Interviewer: A tryptophan in a loop marks this site on the target, a thioredoxin family protein from Demequina. The target sequence is: MAPRVSLLVRAGCHLCADARALVEQECATADVDWREVDVDAHERLAERFGDEVPVVIVDQQVVGFWRIDPARLRAALQAGPGSVHA

The binder is a nanobody, numbered sequentially along its chain, which starts as: QVQLQESGGGLVQAGGSLKLSCTASGLTSRIQDMGWFRQIARKKREFVASINKSGSETNYLDSVKGRFIISRDDAKNTLYLQMNSLKPEDTAVYYCAAEVAVTDGGRVHMEAYWGQGTQVTVSS

Modelled complex:
Amino acid sequence: MAPRVSLLVRAGCHLCADARALVEQECATADVDWREVDVDAHERLAERFGDEVPVVIVDQQVVGFWRIDPARLRAALQAGPGSVHA
Amino acid sequence: QVQLQESGGGLVQAGGSLKLSCTASGLTSRIQDMGWFRQIARKKREFVASINKSGSETNYLDSVKGRFIISRDDAKNTLYLQMNSLKPEDTAVYYCAAEVAVTDGGRVHMEAYWGQGTQVTVSS
């Protein structure tokens, strides 16, 4: 099964180390798997997201860009896959 | 939709100052964080500064810290970048960016919106 969380990054990305640290910490606390994806390994991702890295995606939804809001990430992790409002 | 329009770019001597503006229109109540990015010729776009919705948290690229000041005026839907002590290395196209909450099929996710850019040229 693919991880619920993807962190999209690029070489030379000034903000990506801070985003990685946040995702690692929040995912460990929530016991959720995550992966790091280099957008330049995928032409489509580089075109769509390359100028916007770091990007955090949870359950196929973009949760945030650049300086990721920890509260928003926690809420997305707690909602679980496929969660929608009633 | 959100639209962003930058202004205030131009030619300035090293050591000089410019103030960039970015006016947002459309569904501006959905805007969260905003920021400035720049692109030097033949390089990837790089982060310059960001500010959260309340204005309480700001972040800066190390090389501009102490020289550039980001601010926002939500009543005018406008983001600013005061650029002081400009160096030739600051020459770039400057882009305004907004993180926008979007509802699609009952789900909320974030999208990035960009302005068209404004040229800043710093001559020695």
């Amino acid at each position: 099964m693919a991880p619920r969380v993807s962190l999209l990054v690029r070489a030379g990305c000034h903000l990506c180390a801070d985003a990685r640290a946040l995702v690692e910490q929040e995912c460990a606390t929530a016991d959720v798997d995550w992966r790091e994806v280099d957008v330049d390994a995928h032409e489509r991702l580089a075109e769509r997201f390359g100028d916007e890295v770091p990007v955090v995606i949870v359950d196929q939804q973009v949760v945030g860009f650049w300086r990721i809001d920890p509260a928003r990430l926690r809420a997305a992790l707690q909602a679980g896959p496929g969660s929608v409002h009633a | 939709q959100v639209q962003l329009q930058e202004s205030g770019g131009g030619l300035v001597q090293a050591g000089g100052s410019l103030k960039l503006s970015c006016t947002a229109s459309g569904l501006t109540s959905r805007i969260q964080d905003m920021g400035w990015f720049r692109q030097i010729a033949r390089k990837k776009r790089e982060f310059v500064a960001s500010i959260n919705k309340s204005g309480s948290e700001t972040n800066y690229l190390d090389s501009v810290k102490g020289r550039f000041i980001i601010s926002r005026d939500d009543a005018k839907n406008t983001l600013y970048l005061q650029m002081n002590s400009l160096k030739p290395e600051d020459t770039a196209v400057y882009y305004c960016a907004a993180e926008v909450a979007v509802t699609d099929g009952g789900r909320v996710h974030m999208e990035a919106y960009w302005g068209q850019g404004t040229q800043v040229t710093v001559s020695s």

How do the two meet?

Designer: Every structure and binding effect here is computed, not measured. The target's Trp66 lies against the binder's Phe37, Ala97, Ala112 and Trp114. The binder's CDR3 loop also runs along the target strand from Gln61 to Phe65, while CDR2 reaches the target's Arg67.

Interviewer: After His109Tyr/Ala112Pro, both in CDR3, does the binder attach better?

Designer: No, it is predicted to attach less well. His109 rests against the target's Gln61, which tyrosine only grazes. Proline keeps alanine's contacts with target Glu52, Phe65 and Trp66, but may constrain the backbone. Either mutation could be responsible, and the starting design remains the running best.

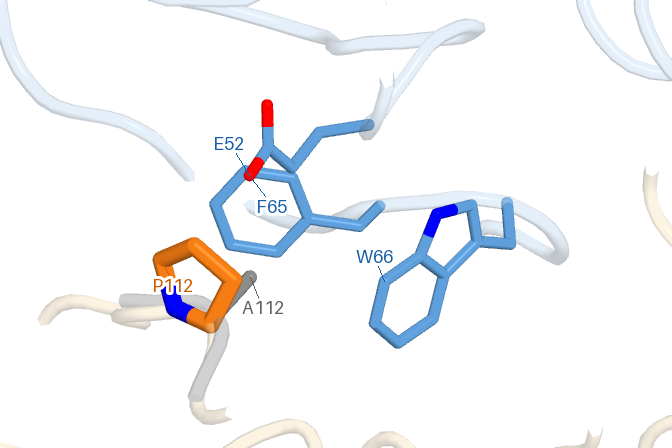
Ala112Pro, with the old side chain gray, the new one orange, and target Glu52, Phe65 and Trp66 blue. These views use one predicted model apiece and draw its polar contacts as dashes; the text counts only contacts that most of the models share.

Interviewer: Does Asn59Asp/Ala98Met favor or disfavor binding?

Designer: It does neither in the prediction, so it is not kept. In CDR2, Asp59 turns a packing contact with target Arg67 into a salt bridge, but sits near the target's negative Asp18, so attraction and repulsion may cancel. CDR3 residue 98 hardly touches target Trp66 either way.

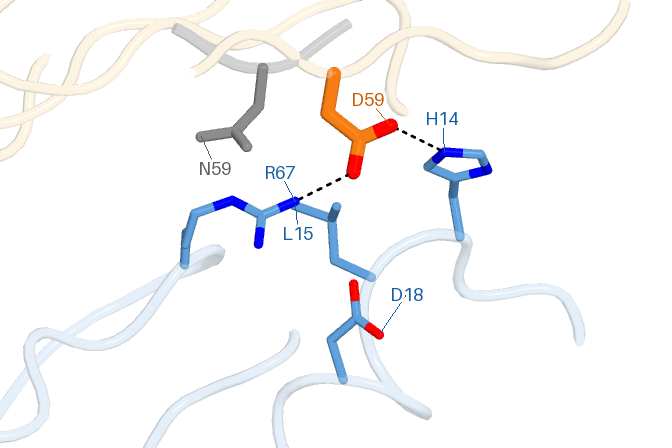
Asn59Asp with target His14, Leu15, Asp18 and Arg67.

Interviewer: Does the Ala97Lys variant hold on more tightly?

Designer: Seemingly not; its predicted grip loosens greatly. This CDR3 alanine sits against target Trp66, and with lysine no reliable bound arrangement emerges. A long, charged side chain probably cannot fit where a methyl group meets the ring.

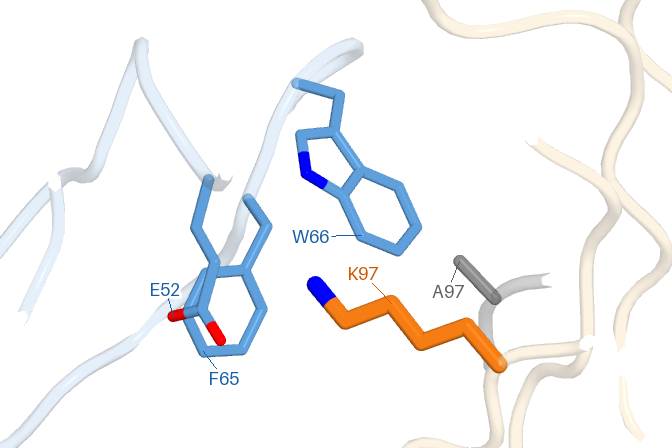
Ala97Lys with target Glu52, Phe65 and Trp66.

Interviewer: Does Glu111Val leave binding intact?

Designer: Yes, predicted binding is essentially untouched. Either side chain at this CDR3 position just brushes target Phe65. Contacts appear elsewhere, including a salt bridge from binder Lys44 to target Asp40, but bring no clear benefit, and the running best stays.

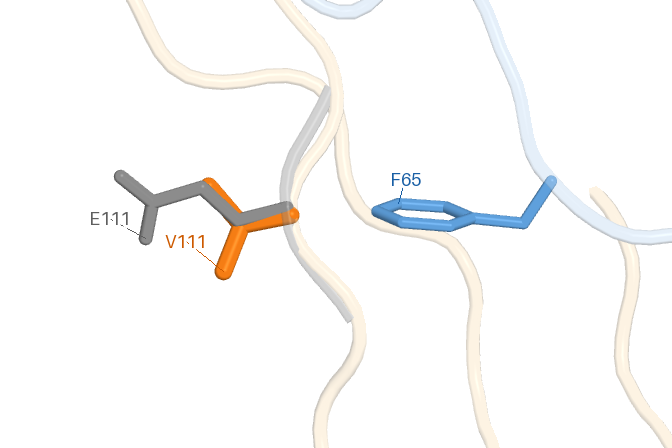
Glu111Val beside target Phe65.

Interviewer: Is Asn52Ser/Val100Tyr/Ala101Ser/Met110Leu tolerated without loss of affinity?

Designer: No, much of the predicted affinity is lost, and the binder's placement becomes uncertain. Its Asn52 in CDR2 and Val100 and Ala101 in CDR3 have no stable target contacts. Met110, however, forms a backbone hydrogen bond with target Val62 and lies against Val62 through Phe65 and Arg72. Branched leucine may fit there poorly, though this step cannot isolate it.

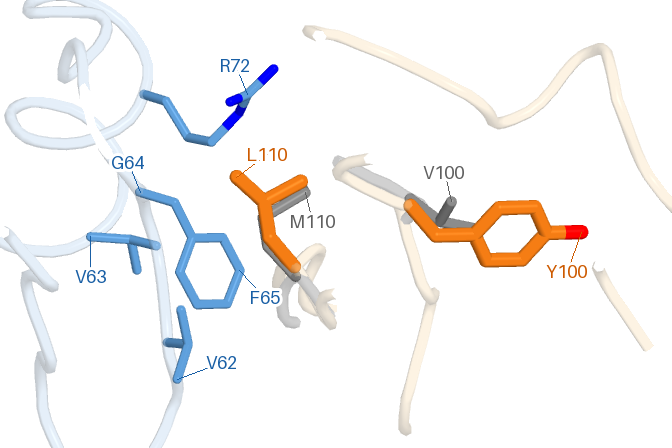
Met110Leu and Val100Tyr with target Val62 through Phe65 and Arg72.

Interviewer: Does the binder attach better after Ala112Arg?

Designer: No, it is predicted to attach far less well, with no dependable complex. Arginine might seem a partner for target Glu52, but the alanine also nestles against target Phe65 and Trp66, where space is probably too tight.

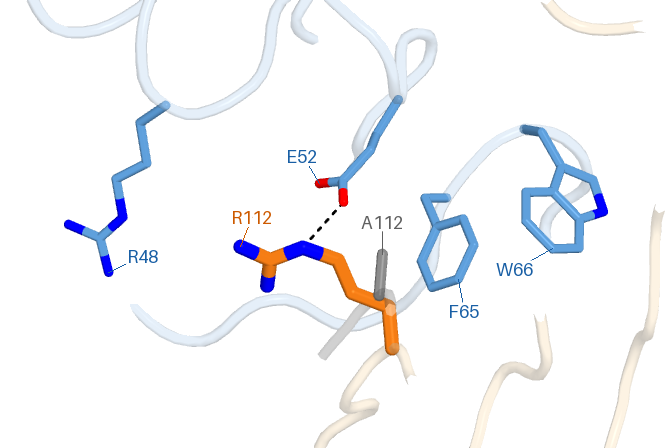
Ala112Arg with target Arg48, Glu52, Phe65 and Trp66.

Interviewer: Does Asn59Tyr/Arg107Tyr/His109Tyr/Glu111Gln favor or disfavor binding?

Designer: It favors predicted binding, and all four mutations enter the running best. Tyr59 keeps the contact with target Arg67, offering a ring to arginine's flat charged group. In CDR3, residue 107 shifts from target Gln61 to Val84, Tyr109 only skims Gln61 and Val62, and Gln111 stays marginal. Binder Lys44 gains a salt bridge to target Asp40. No single mutation can take the credit.

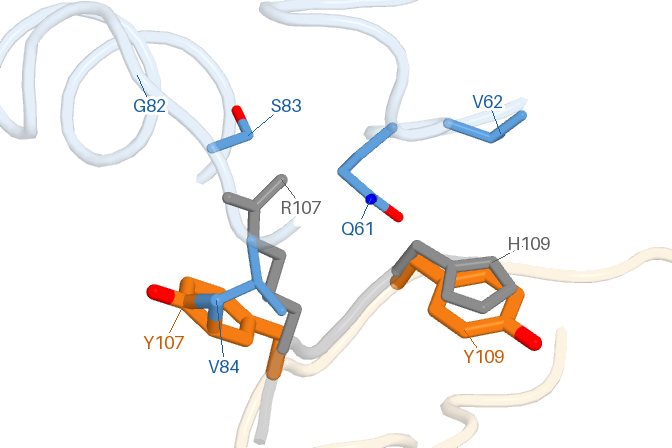
Arg107Tyr and His109Tyr with target Gln61, Val62 and Val84.

Interviewer: Does the Tyr59Gln/Ala112Gln variant hold on more tightly?

Designer: Seemingly not; its modelled grip loosens sharply, leaving no trustworthy placement. The step removes the ring beside target Arg67 and lengthens the side chain facing target Glu52, Phe65 and Trp66. Crowding at 112 would fit the arginine result, though either mutation may contribute.

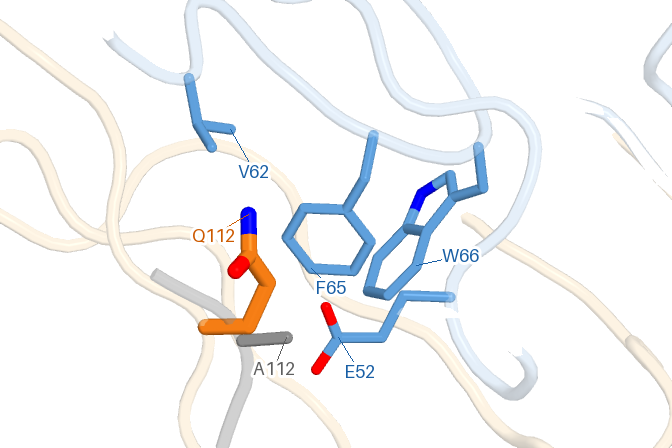
Ala112Gln with target Glu52, Val62, Phe65 and Trp66.

Interviewer: Does Glu99Tyr/Tyr107Val leave binding intact?

Designer: No, it severely impairs predicted binding, and the complex is uncertain. Glu99 in CDR3 forms a salt bridge with target Arg72 and a hydrogen bond to the backbone of target Phe65. Tyrosine cannot supply that charge. Replacing Tyr107, which leans on target Val84, may add to the loss.

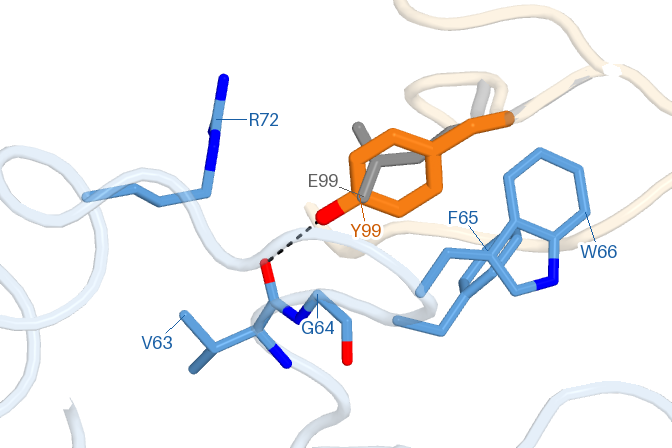
Glu99Tyr with target Phe65, Trp66 and Arg72.

Interviewer: Is Asp104Ile/Gly105Arg tolerated without loss of affinity?

Designer: No, computed affinity falls. Neither CDR3 position has a lasting target contact before or after, so the contacts do not explain it. Losing a flexible glycine might alter the loop's shape.

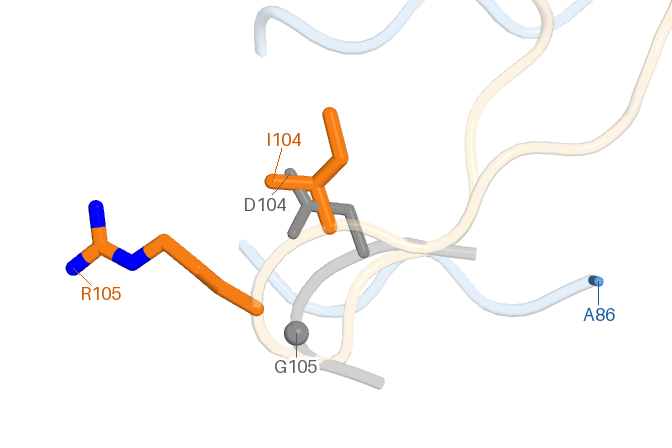
Asp104Ile and Gly105Arg with target Ala86.

Interviewer: After Tyr59Phe, does the binder attach better?

Designer: No, it is expected to attach about as before, and tyrosine stays. Both rings lie against target Arg67, which suggests that the hydroxyl contributes little.

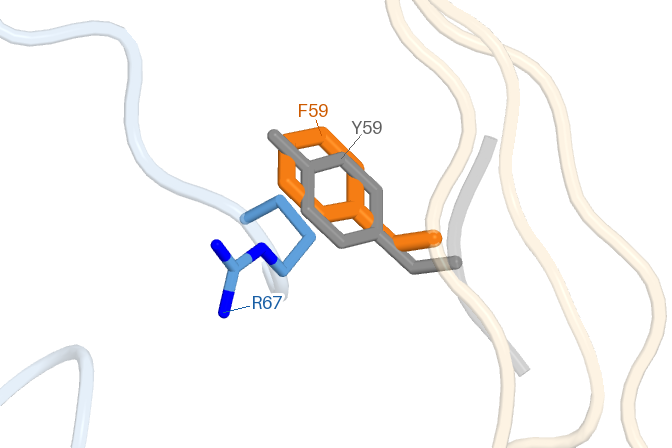
Tyr59Phe beside target Arg67.

Interviewer: Does Ala98Leu/Glu99Met favor or disfavor binding?

Designer: It disfavors binding in the prediction. Met99 still touches target Phe65 but loses both the hydrogen bond to its backbone and the salt bridge to target Arg72. Residue 98 remains at the fringe of target Trp66, so the missing polar contacts are the likelier cause.

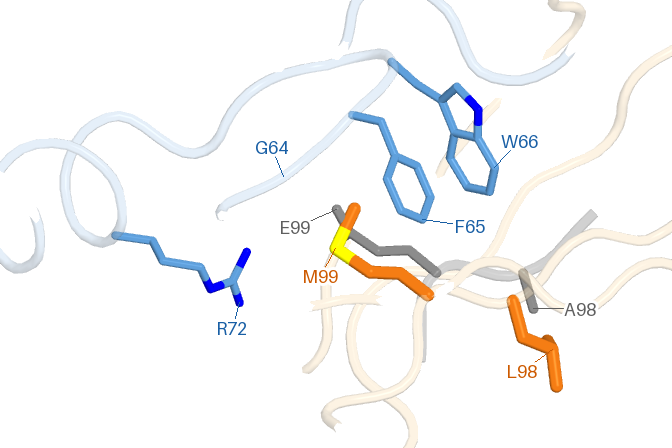
Glu99Met and Ala98Leu with target Gly64, Phe65, Trp66 and Arg72.

Interviewer: Does the Asp33Tyr variant hold on more tightly?

Designer: Seemingly yes; predicted binding improves, and it becomes the running best. This CDR1 aspartate scarcely reaches target Arg67, whereas tyrosine settles against it. Real surface contact appears to be worth more here than a poorly placed opposite charge.

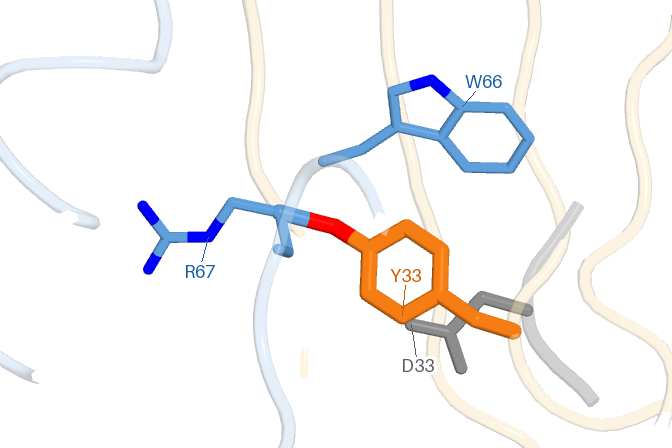
Asp33Tyr with target Trp66 and Arg67.

Interviewer: Does Tyr33Leu/Tyr59Ile leave binding intact?

Designer: Yes, and it improves predicted binding, so both mutations carry forward. Leu33 keeps the contact with target Arg67 and adds Trp66, whose ring plausibly suits a nonpolar neighbor. Ile59 retains Arg67 but gives up the contact Tyr59 makes with target Leu15. Binder Glu57 also gains a salt bridge to Arg67. These contributions cannot be separated.

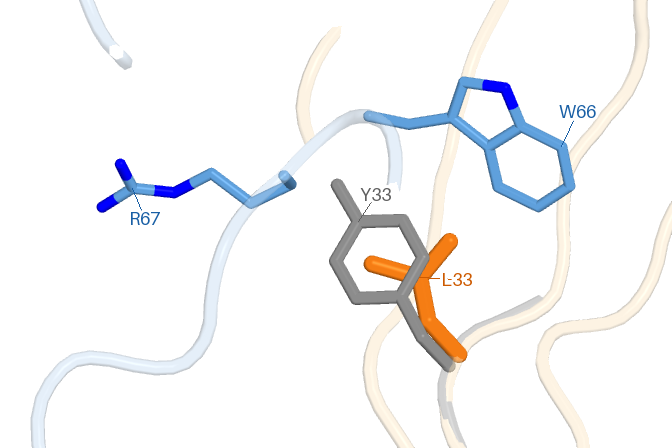
Tyr33Leu with target Trp66 and Arg67.

Interviewer: Is Ala97Phe/Met110Trp tolerated without loss of affinity?

Designer: No, predicted affinity drops steeply, with no convincing bound model. Large rings replace both the methyl group against target Trp66 and the flexible methionine along the target strand. Either could overfill its space.

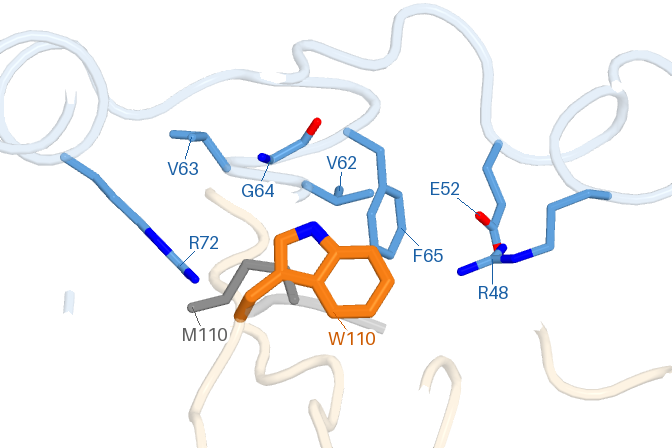
Met110Trp with target Glu52, Val62 through Phe65, and Arg72.

Interviewer: Does the binder attach better after Leu33Gly/Met110Asn?

Designer: No, it is predicted to attach much less well and cannot be placed reliably. Glycine has no side chain to offer target Trp66 and Arg67, while asparagine is short and polar for the surface around target Val63 and Phe65. Both probably sacrifice nonpolar packing.

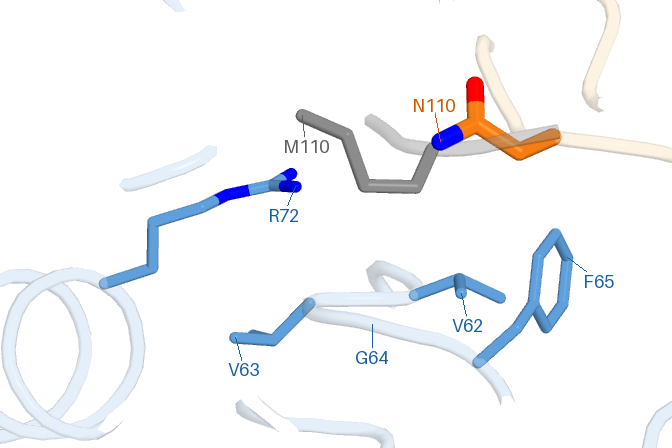
Met110Asn with target Val62 through Phe65 and Arg72.

Interviewer: Does Ala97Trp/Ala98Val favor or disfavor binding?

Designer: It strongly disfavors predicted binding, and no credible complex results. Ala97 presses on target Trp66, while Ala98 only grazes it. Every larger residue tried at 97 accompanies a large loss, suggesting crowding, although only lysine appears alone.

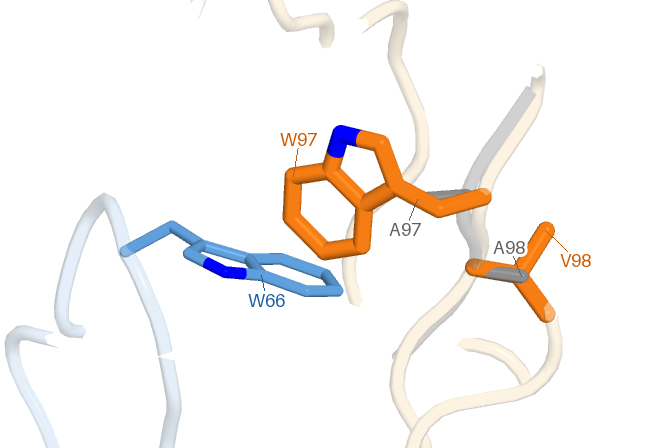
Ala97Trp and Ala98Val, laid onto the earlier design's pose, beside target Trp66.

Interviewer: Does the Glu99Thr/Tyr107Arg variant hold on more tightly?

Designer: Seemingly not; its computed grip is far looser. Thr99 touches target Phe65 and Trp66 but lacks glutamate's hydrogen bond and salt bridge. Arg107 trades tyrosine's packing against target Gln61 and Val84 for glancing contacts. New hydrogen bonds from binder Ser50 and Glu57 to target Arg67 apparently cannot compensate.

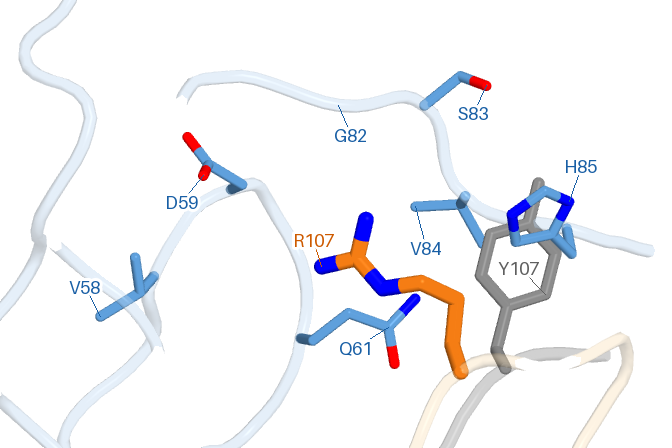
Tyr107Arg with target Asp59, Gln61 and Gly82 through His85.

Interviewer: Does Ile59Tyr/Gln111Glu leave binding intact?

Designer: Yes, and predicted binding improves, giving a new running best. Tyr59 regains target Leu15 while keeping Arg67, although binder Glu57 loses its salt bridge. Residue 111 still only brushes target Phe65. The ring's wider reach is a plausible explanation, but the restored charge at 111 may also matter.

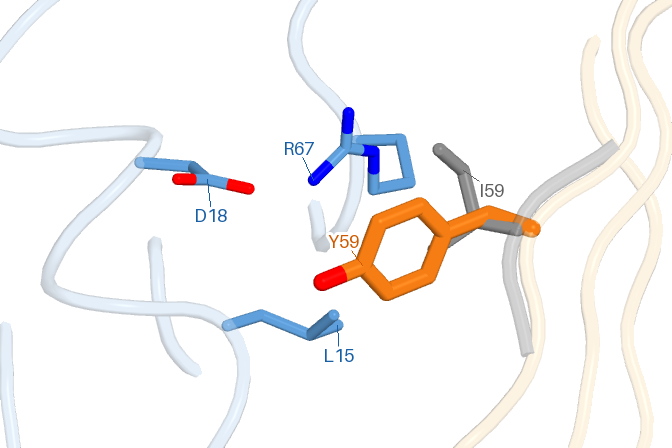
Ile59Tyr with target Leu15, Asp18 and Arg67.

Interviewer: Which design is best overall?

Designer: That one, which differs from the start by Asp33Leu/Asn59Tyr/Arg107Tyr/His109Tyr. It is predicted to bind far better than the starting design, and its interface is modelled with confidence. Its sequence is: QVQLQESGGGLVQAGGSLKLSCTASGLTSRIQLMGWFRQIARKKREFVASINKSGSETYYLDSVKGRFIISRDDAKNTLYLQMNSLKPEDTAVYYCAAEVAVTDGGYVYMEAYWGQGTQVTVSS

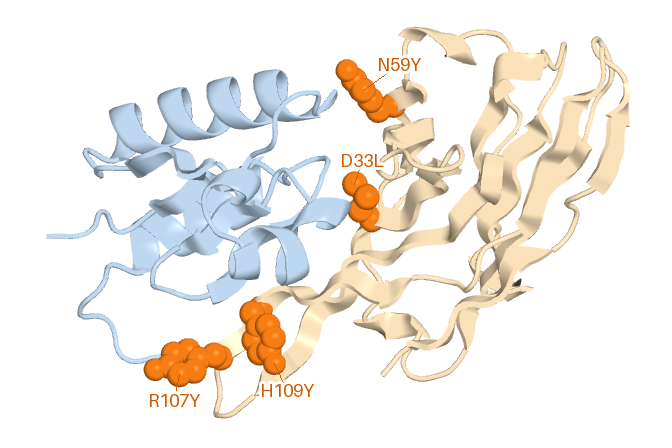
The whole final complex, with the target pale blue, the binder pale orange, and side chains that differ from the start as orange spheres.

Interviewer: What does this target want from a binder?

Designer: The predictions favor a close, nonpolar fit around target Trp66, supplied by binder Leu33, Phe37, Ala97, Ala112 and Trp114, with 97 and 112 kept small. Along the target strand, they favor flexible Met110, together with Glu99 to engage the target's Phe65 backbone and Arg72. Every step replacing either fares worse, though always alongside other mutations.

Near target Arg67, they favor packing over simply adding negative charge: leucine at binder position 33, and an aromatic ring at 59 that can also reach target Leu15. Binder Tyr107 and Tyr109 are of uncertain individual value, and 111 appears permissive. The predictions argue against bulk at 97 or 112, removing the acid at 99, and exchanging Met110 for a branched, bulky or polar side chain.